# Fitting a minibinder to a zinc ribbon protein

An aspartate at the end of a helix stands out on the target, a zinc ribbon domain-containing protein from Methanosphaera sp. Both its backbone and its charged side chain meet the 94-residue minibinder studied here.

Target sequence: MNICQSCSIPLYDKYKGTNKDASLSNEYCKYCYENGEFKEDRTLEEEIEHLIPMYIDDRDISEEEARVELRKILSPLKRWSKN

Starting binder: GLEGRRLTAREANELIFRFDEEIEPAWEEARRRNGRPPPRIEFLPEPNAEDLEVDVARLQRRLLSALPPEERAEARAIFRELVEAILEERRRRQ

The predicted pose of the binder on its target:
């Protein structure tokens, strides 16, 4: 299964974002990407902080542990990697 | 119960997807009658490893809390059935 290259959630068809021509994106989800543009102009660090509450809600881990894991998950994704 | 049960993030996301599909008809009917928007179902970031990190009881509480109280009993039954299905699929892979 492909994952969102911005926030790493699975890209089921109904959760895919849209390109400028309204076709479904195969790289980004609808929470991150719409009409060919990212919905939020964030740095990687800001995205990690944004995801921490959701990441720990279903787990019994600390914010620091979540931050470490989210960095490992997100940094290689297309949106955040340096080219 | 569900206490002590764990899923990988991949298994949890599959459960979340199926759960959303199962409750969607009820949400369409309620929206038509009440004008209430469907709840937002959040998926988890998927780690590279298939570690059993997701607490099933916590996931259940999160998904049910997103629903109106009157729908939680049916949703709880659906959730339990989906957990059993996901675990059976895991057993077949092993």
């Amino acid at each position: 299964m492909n994952i969102c290259q911005s926030c790493s959630i699975p890209l089921y068809d109904k959760y895919k974002g849209t390109n400028k021509d309204a076709s479904l994106s195969n790289e980004y989800c609808k929470y991150c990407y719409e009409n060919g543009e990212f919905k939020e102009d964030r740095t990687l660090e800001e995205e990690i902080e944004h995801l921490i509450p959701m990441y720990i809600d279903d787990r019994d881990i600390s914010e620091e542990e979540a931050r470490v894991e989210l960095r490992k998950i997100l940094s290689p994704l297309k949106r955040w990697s340096k080219n | 119960g569900l206490e002590g049960r764990r899923l990988t993030a991949r298994e949890a996301n599959e459960l979340i997807f199926r759960f959303d599909e199962e409750i969607e008809p009820a949400w369409e009917e309620a929206r038509r009658r009440n004008g209430r928007p469907p709840p937002r179902i959040e998926f988890l970031p998927e780690p590279n490893a298939e570690d059993l990190e997701v607490d099933v009881a916590r996931l259940q509480r999160r998904l049910l809390s997103a629903l109106p109280p009157e729908e939680r009993a049916e949703a709880r039954a659906i959730f339990r059935e989906l957990v059993e299905a996901i675990l059976e699929e895991r057993r077949r892979r092993q």

That aspartate is target D58. The site also offers a hydrophobic patch (M54, Y55, L70, I73) and a loop bearing Y12, K14 and Y15. All structures and outcomes here come from computation, with no affinity measured. Each candidate is compared with the baseline, the best design so far.

## Candidate 1

Q: Binder E21, in the first helix, forms a salt bridge with target K14, while loop residue P45 rests on target M54, Y55 and L70. What do E21→A and P45→F do?

A: They bring a predicted loss. A21 gives up the bridge, and F45 reaches target C7, I9 and L51 but leaves L70. Either the missing charge or the bulkier ring could be responsible.

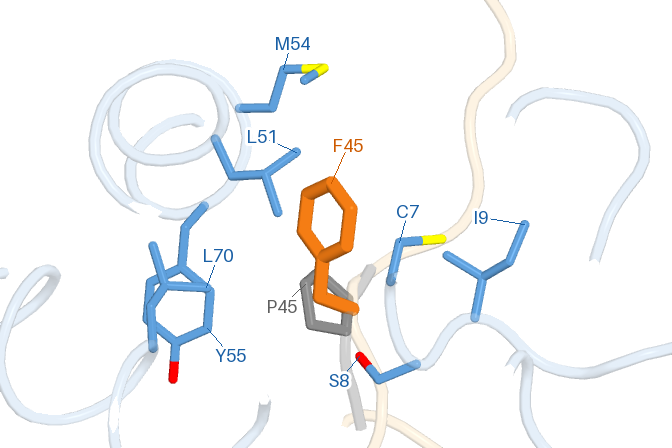
P45→F, with the old side chain gray, the new one orange, and target residues including L51, M54 and Y55 blue. Only one of the repeated predictions is pictured each time, with dashes for its possible hydrogen bonds; the text counts only contacts that most of the models share.

## Candidate 2

Q: Binder loop residue E46 touches target P10 and pairs backbone to backbone with S8. How does E46→V fare alongside E21→H, at the bridge to target K14?

A: This candidate is predicted to bind more weakly. The binder shifts, H21 has no lasting contact, and V46 lies against target D58. Binder E24 also loses K14, so the cost may be spread across the interface.

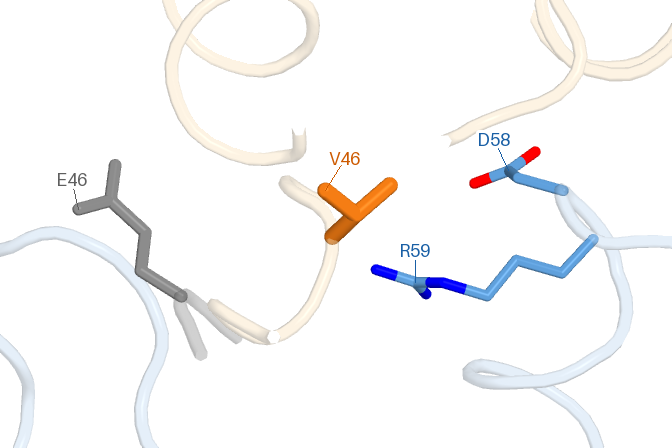
E46→V near target D58 and R59, with the old binder superimposed on the new pose.

## Candidate 3

Q: Binder loop residue L44 only grazes the target, while E46 meets target S8 and P10. What follows from L44→M and E46→M?

A: The pair is predicted to stabilize the complex and enters the baseline. M44 settles against target D58, and M46 hydrogen-bonds to S8 through its backbone. Flexible methionines may follow this surface better, though neither can be credited alone.

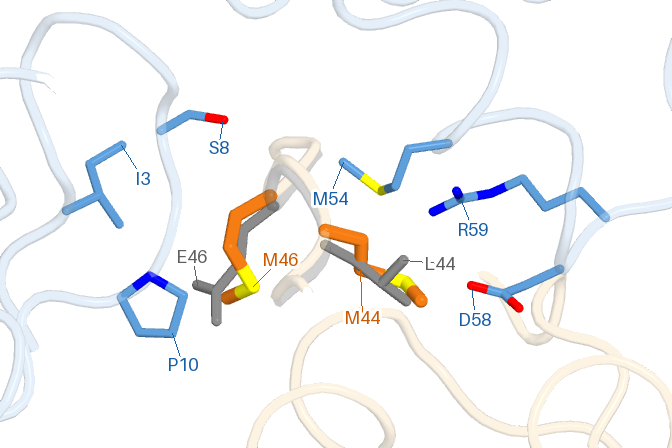
L44→M and E46→M among target I3, S8, P10, M54 and D58.

## Candidate 4

Q: In the binder's first helix, F17 lies against target Y12 and Y15. What is the effect of F17→H?

A: The predicted loss is large. H17 keeps Y12 but not Y15, and binder D20 and E21 lose their respective bonds to target Y15 and K14. A smaller, more polar ring probably cannot span the tyrosines.

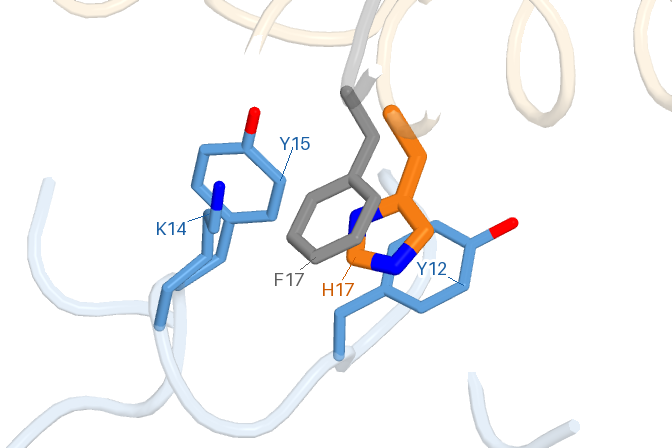
F17→H beside target Y12, K14 and Y15.

## Candidate 5

Q: Binder loop residue N48 has no persistent contact with the target. Does N48→A matter?

A: It is predicted to be advantageous and is carried forward. A48 makes no lasting contact either, so the contacts do not explain the gain. An effect on loop shape is possible.

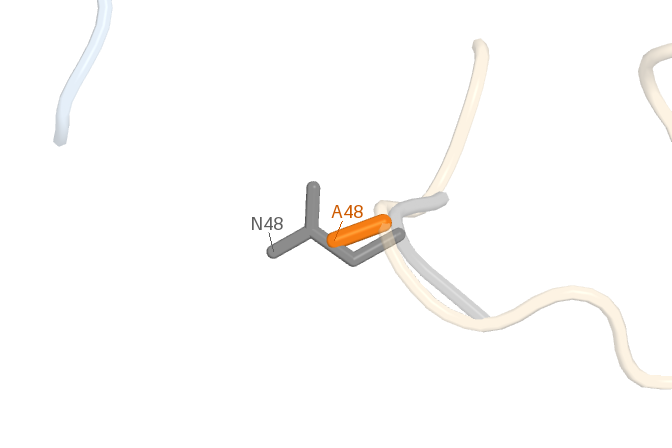
N48→A, with no target residue near enough to draw.

## Candidate 6

Q: What happens with F17→R, where the binder's phenyl ring meets target Y12 and Y15?

A: The design is predicted to bind far more weakly. R17 retains only Y12, the binder shifts, and neighboring polar contacts disappear. As with histidine, a polar replacement seems poorly suited to lying across these aromatic rings.

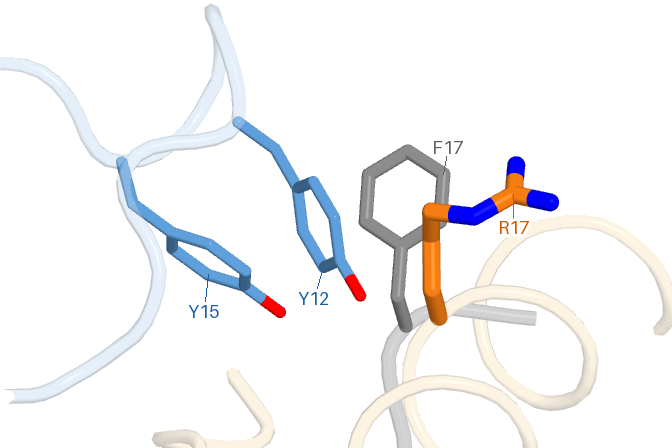
F17→R beside target Y12 and Y15.

## Candidate 7

Q: Binder I23, in the first helix, has no regular target partner, whereas loop residue E53 forms a salt bridge with target R59. How do I23→L and E53Q's counterpart edit compare with the baseline?

A: The pair, I23→L and E53→Q, is predicted to be tolerated, with no clear change, and is not kept. L23 stays off the interface, and Q53 merely brushes target D58 and R59. The bridge may add little.

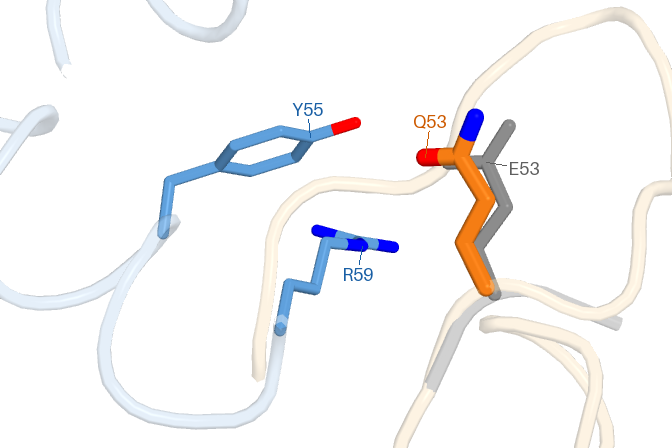
E53→Q near target Y55 and R59.

## Candidate 8

Q: Binder M46 touches target I3 and hydrogen-bonds to S8. Binder R58, in the second helix, contacts target D58 and R59 and forms a salt bridge with D60. What comes of M46→P with R58→D?

A: They are predicted to be severely damaging, and no reliable binding arrangement emerges. Proline lacks a backbone hydrogen-bond donor, and aspartate would face an acidic stretch of the target. Either could explain the result.

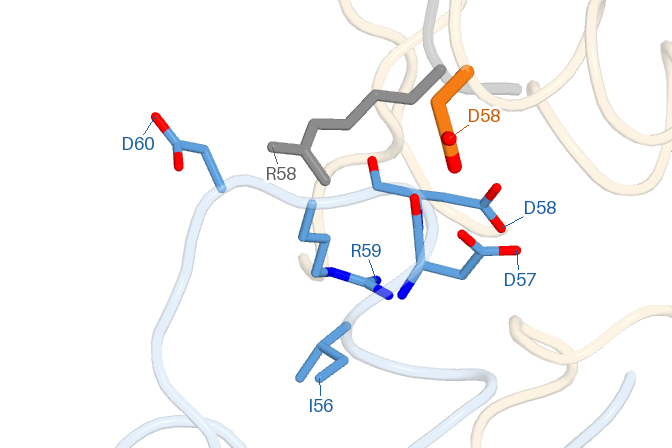
R58→D overlaid on the baseline pose, near target D57, D58, R59 and D60.

## Candidate 9

Q: In the binder's first helix, E14 hydrogen-bonds to target Y12. What does E14→D change?

A: Predicted binding is about the same, and the baseline keeps E14. The shorter D14 hardly reaches Y12, suggesting that this hydrogen bond contributes little.

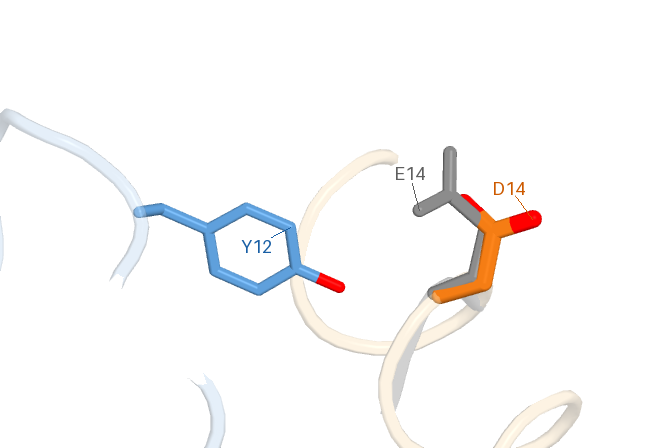
E14→D beside target Y12.

## Candidate 10

Q: Binder M44 rests on target D58, and M46 meets target I3 and S8. How does the design respond to M44→L and M46→E, which restore the starting residues?

A: It is inferior by the score, so the methionines stay. L44 only skims the surface, while E46 keeps I3 and S8 and adds P10. Looser packing at position 44 is a plausible cause, but the substitutions are not tested separately.

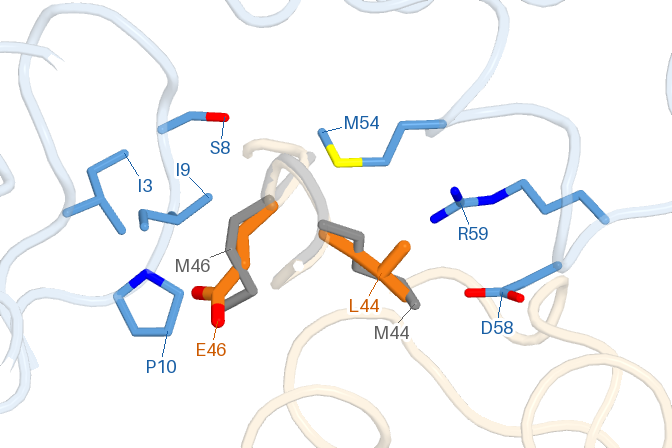
M44→L and M46→E among target I3, S8, P10, M54 and D58.

## Candidate 11

Q: The backbone of binder loop residue D55 hydrogen-bonds to the backbone of target D58. What results from D55→R?

A: A large predicted loss follows, and the binder cannot be placed with confidence. A backbone contact alone does not explain this. Aspartate may help shape the start of the binder's second helix, or arginine may repel target R59.

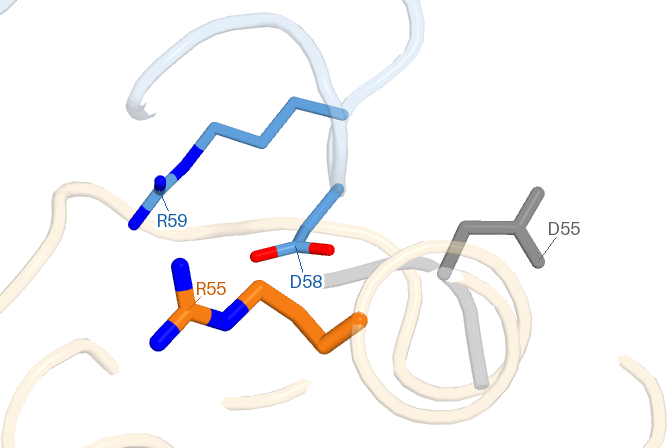
D55→R overlaid on the baseline pose, near target D58 and R59.

## Candidate 12

Q: R62, in the binder's second helix, lies against target D58 and forms a salt bridge with it. How does R62→Y fare?

A: It is predicted to destabilize the complex greatly, leaving the binder's position uncertain. Tyrosine offers bulk but no positive charge, which the target aspartate probably favors.

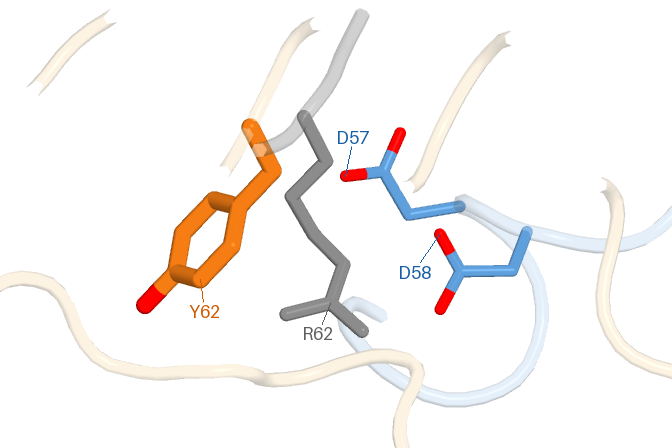
R62→Y overlaid on the baseline pose, near target D57 and D58.

## Candidate 13

Q: Binder loop residue V54 lightly brushes target D58 and R59. What if V54→I accompanies R62→Q, at the salt bridge to target D58?

A: This candidate is far inferior by the score and yields no dependable model of the complex. I54 may contribute, but glutamine, like tyrosine, is neutral, again suggesting that the charge at position 62 matters.

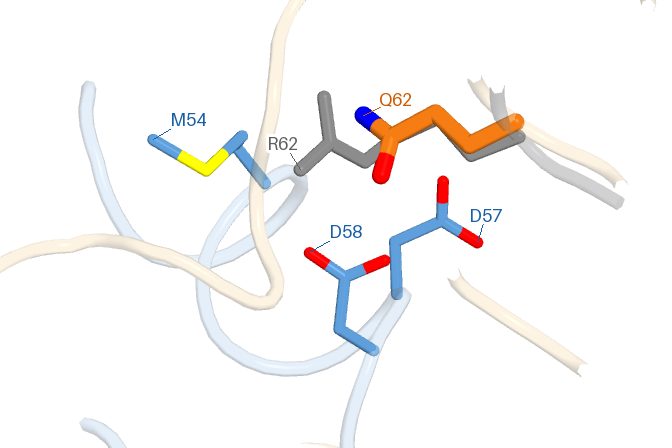
R62→Q overlaid on the baseline pose, near target M54, D57 and D58.

## Candidate 14

Q: Binder D20, in the first helix, forms a salt bridge with target K14 and a hydrogen bond with Y15. What does D20→N do?

A: The design is predicted to bind more tightly and becomes the baseline. N20 only grazes Y15, so the contacts do not account for the gain. With binder E21 and E24 already pairing with K14, removing a charge may ease repulsion along the helix.

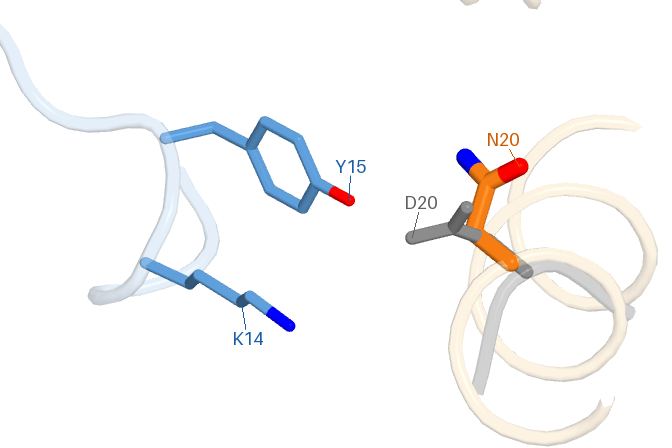
D20→N beside target K14 and Y15.

## Candidate 15

Q: Binder loop residue F43 nestles against target I9, Y12 and Y15. What is the effect of F43→M?

A: It gives a predicted loss. M43 keeps those partners and adds P10, but binder N13 loses its hydrogen bond to target Y12, and M46 loses target I3 and its backbone pairing with S8. The rigid ring may hold these other contacts in register.

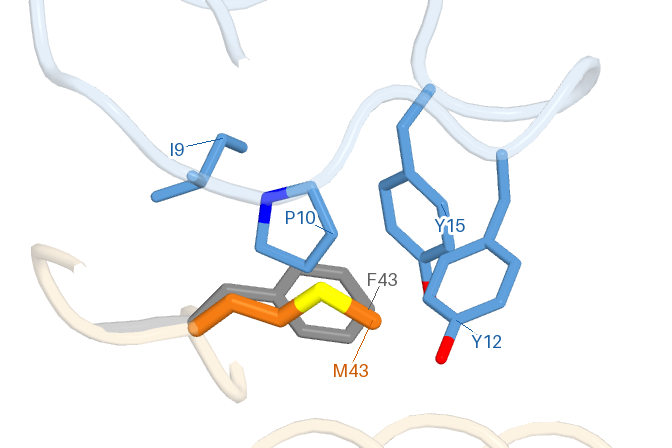
F43→M among target I9, P10, Y12 and Y15.

## Candidate 16

Q: With N20 now in the binder, E14 still hydrogen-bonds to target Y12. How does E14→D behave in this setting?

A: It is about level with the baseline by the score and is not adopted. D14 again scarcely meets Y12, which suggests that the bond is dispensable.

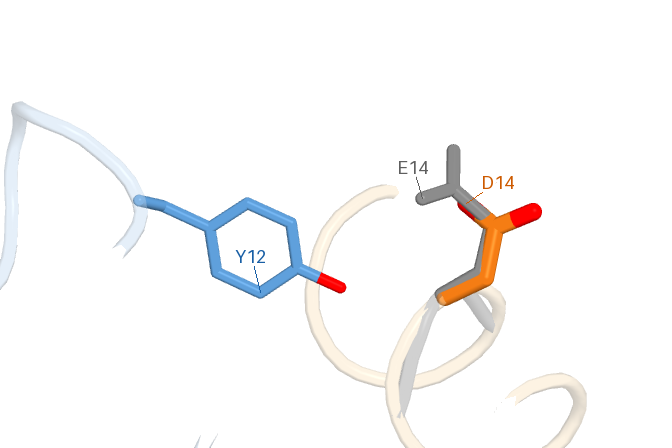
E14→D next to target Y12.

## What the target wants

The best design is candidate 14, which carries D20→N, L44→M, E46→M and N48→A. It is predicted to bind far more tightly than the starting design, with a confidently modelled interface.

Final binder: GLEGRRLTAREANELIFRFNEEIEPAWEEARRRNGRPPPRIEFMPMPAAEDLEVDVARLQRRLLSALPPEERAEARAIFRELVEAILEERRRRQ

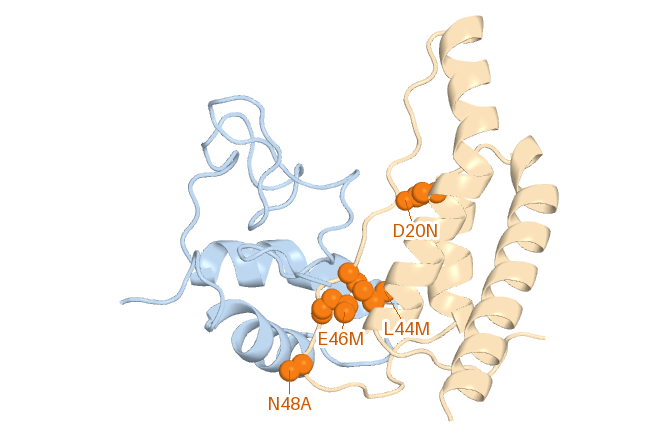
The final complex, with the target pale blue, the binder pale orange, and side chains that differ from the start as orange spheres.

Against target Y12 and Y15, the predictions favor phenylalanine at binder positions 17 and 43. Around target D58, they favor a positive side chain at 62 and aspartate at 55. Binder R58 complements target D60, though its only test is part of a pair.

In the binder loop, they favor methionines at 44 and 46 together, backbone pairing with target S8, and alanine at 48. P45 sits on the hydrophobic patch and seems worth retaining. Near target K14, neutral asparagine is preferred to aspartate at 20, while E21 and E24 supply the salt bridges. The polar contacts of binder E14 and E53 appear less important.

The predictions argue most strongly against histidine or arginine at 17, reversing the charge at 55, removing it at 62, and combining proline at 46 with aspartate at 58.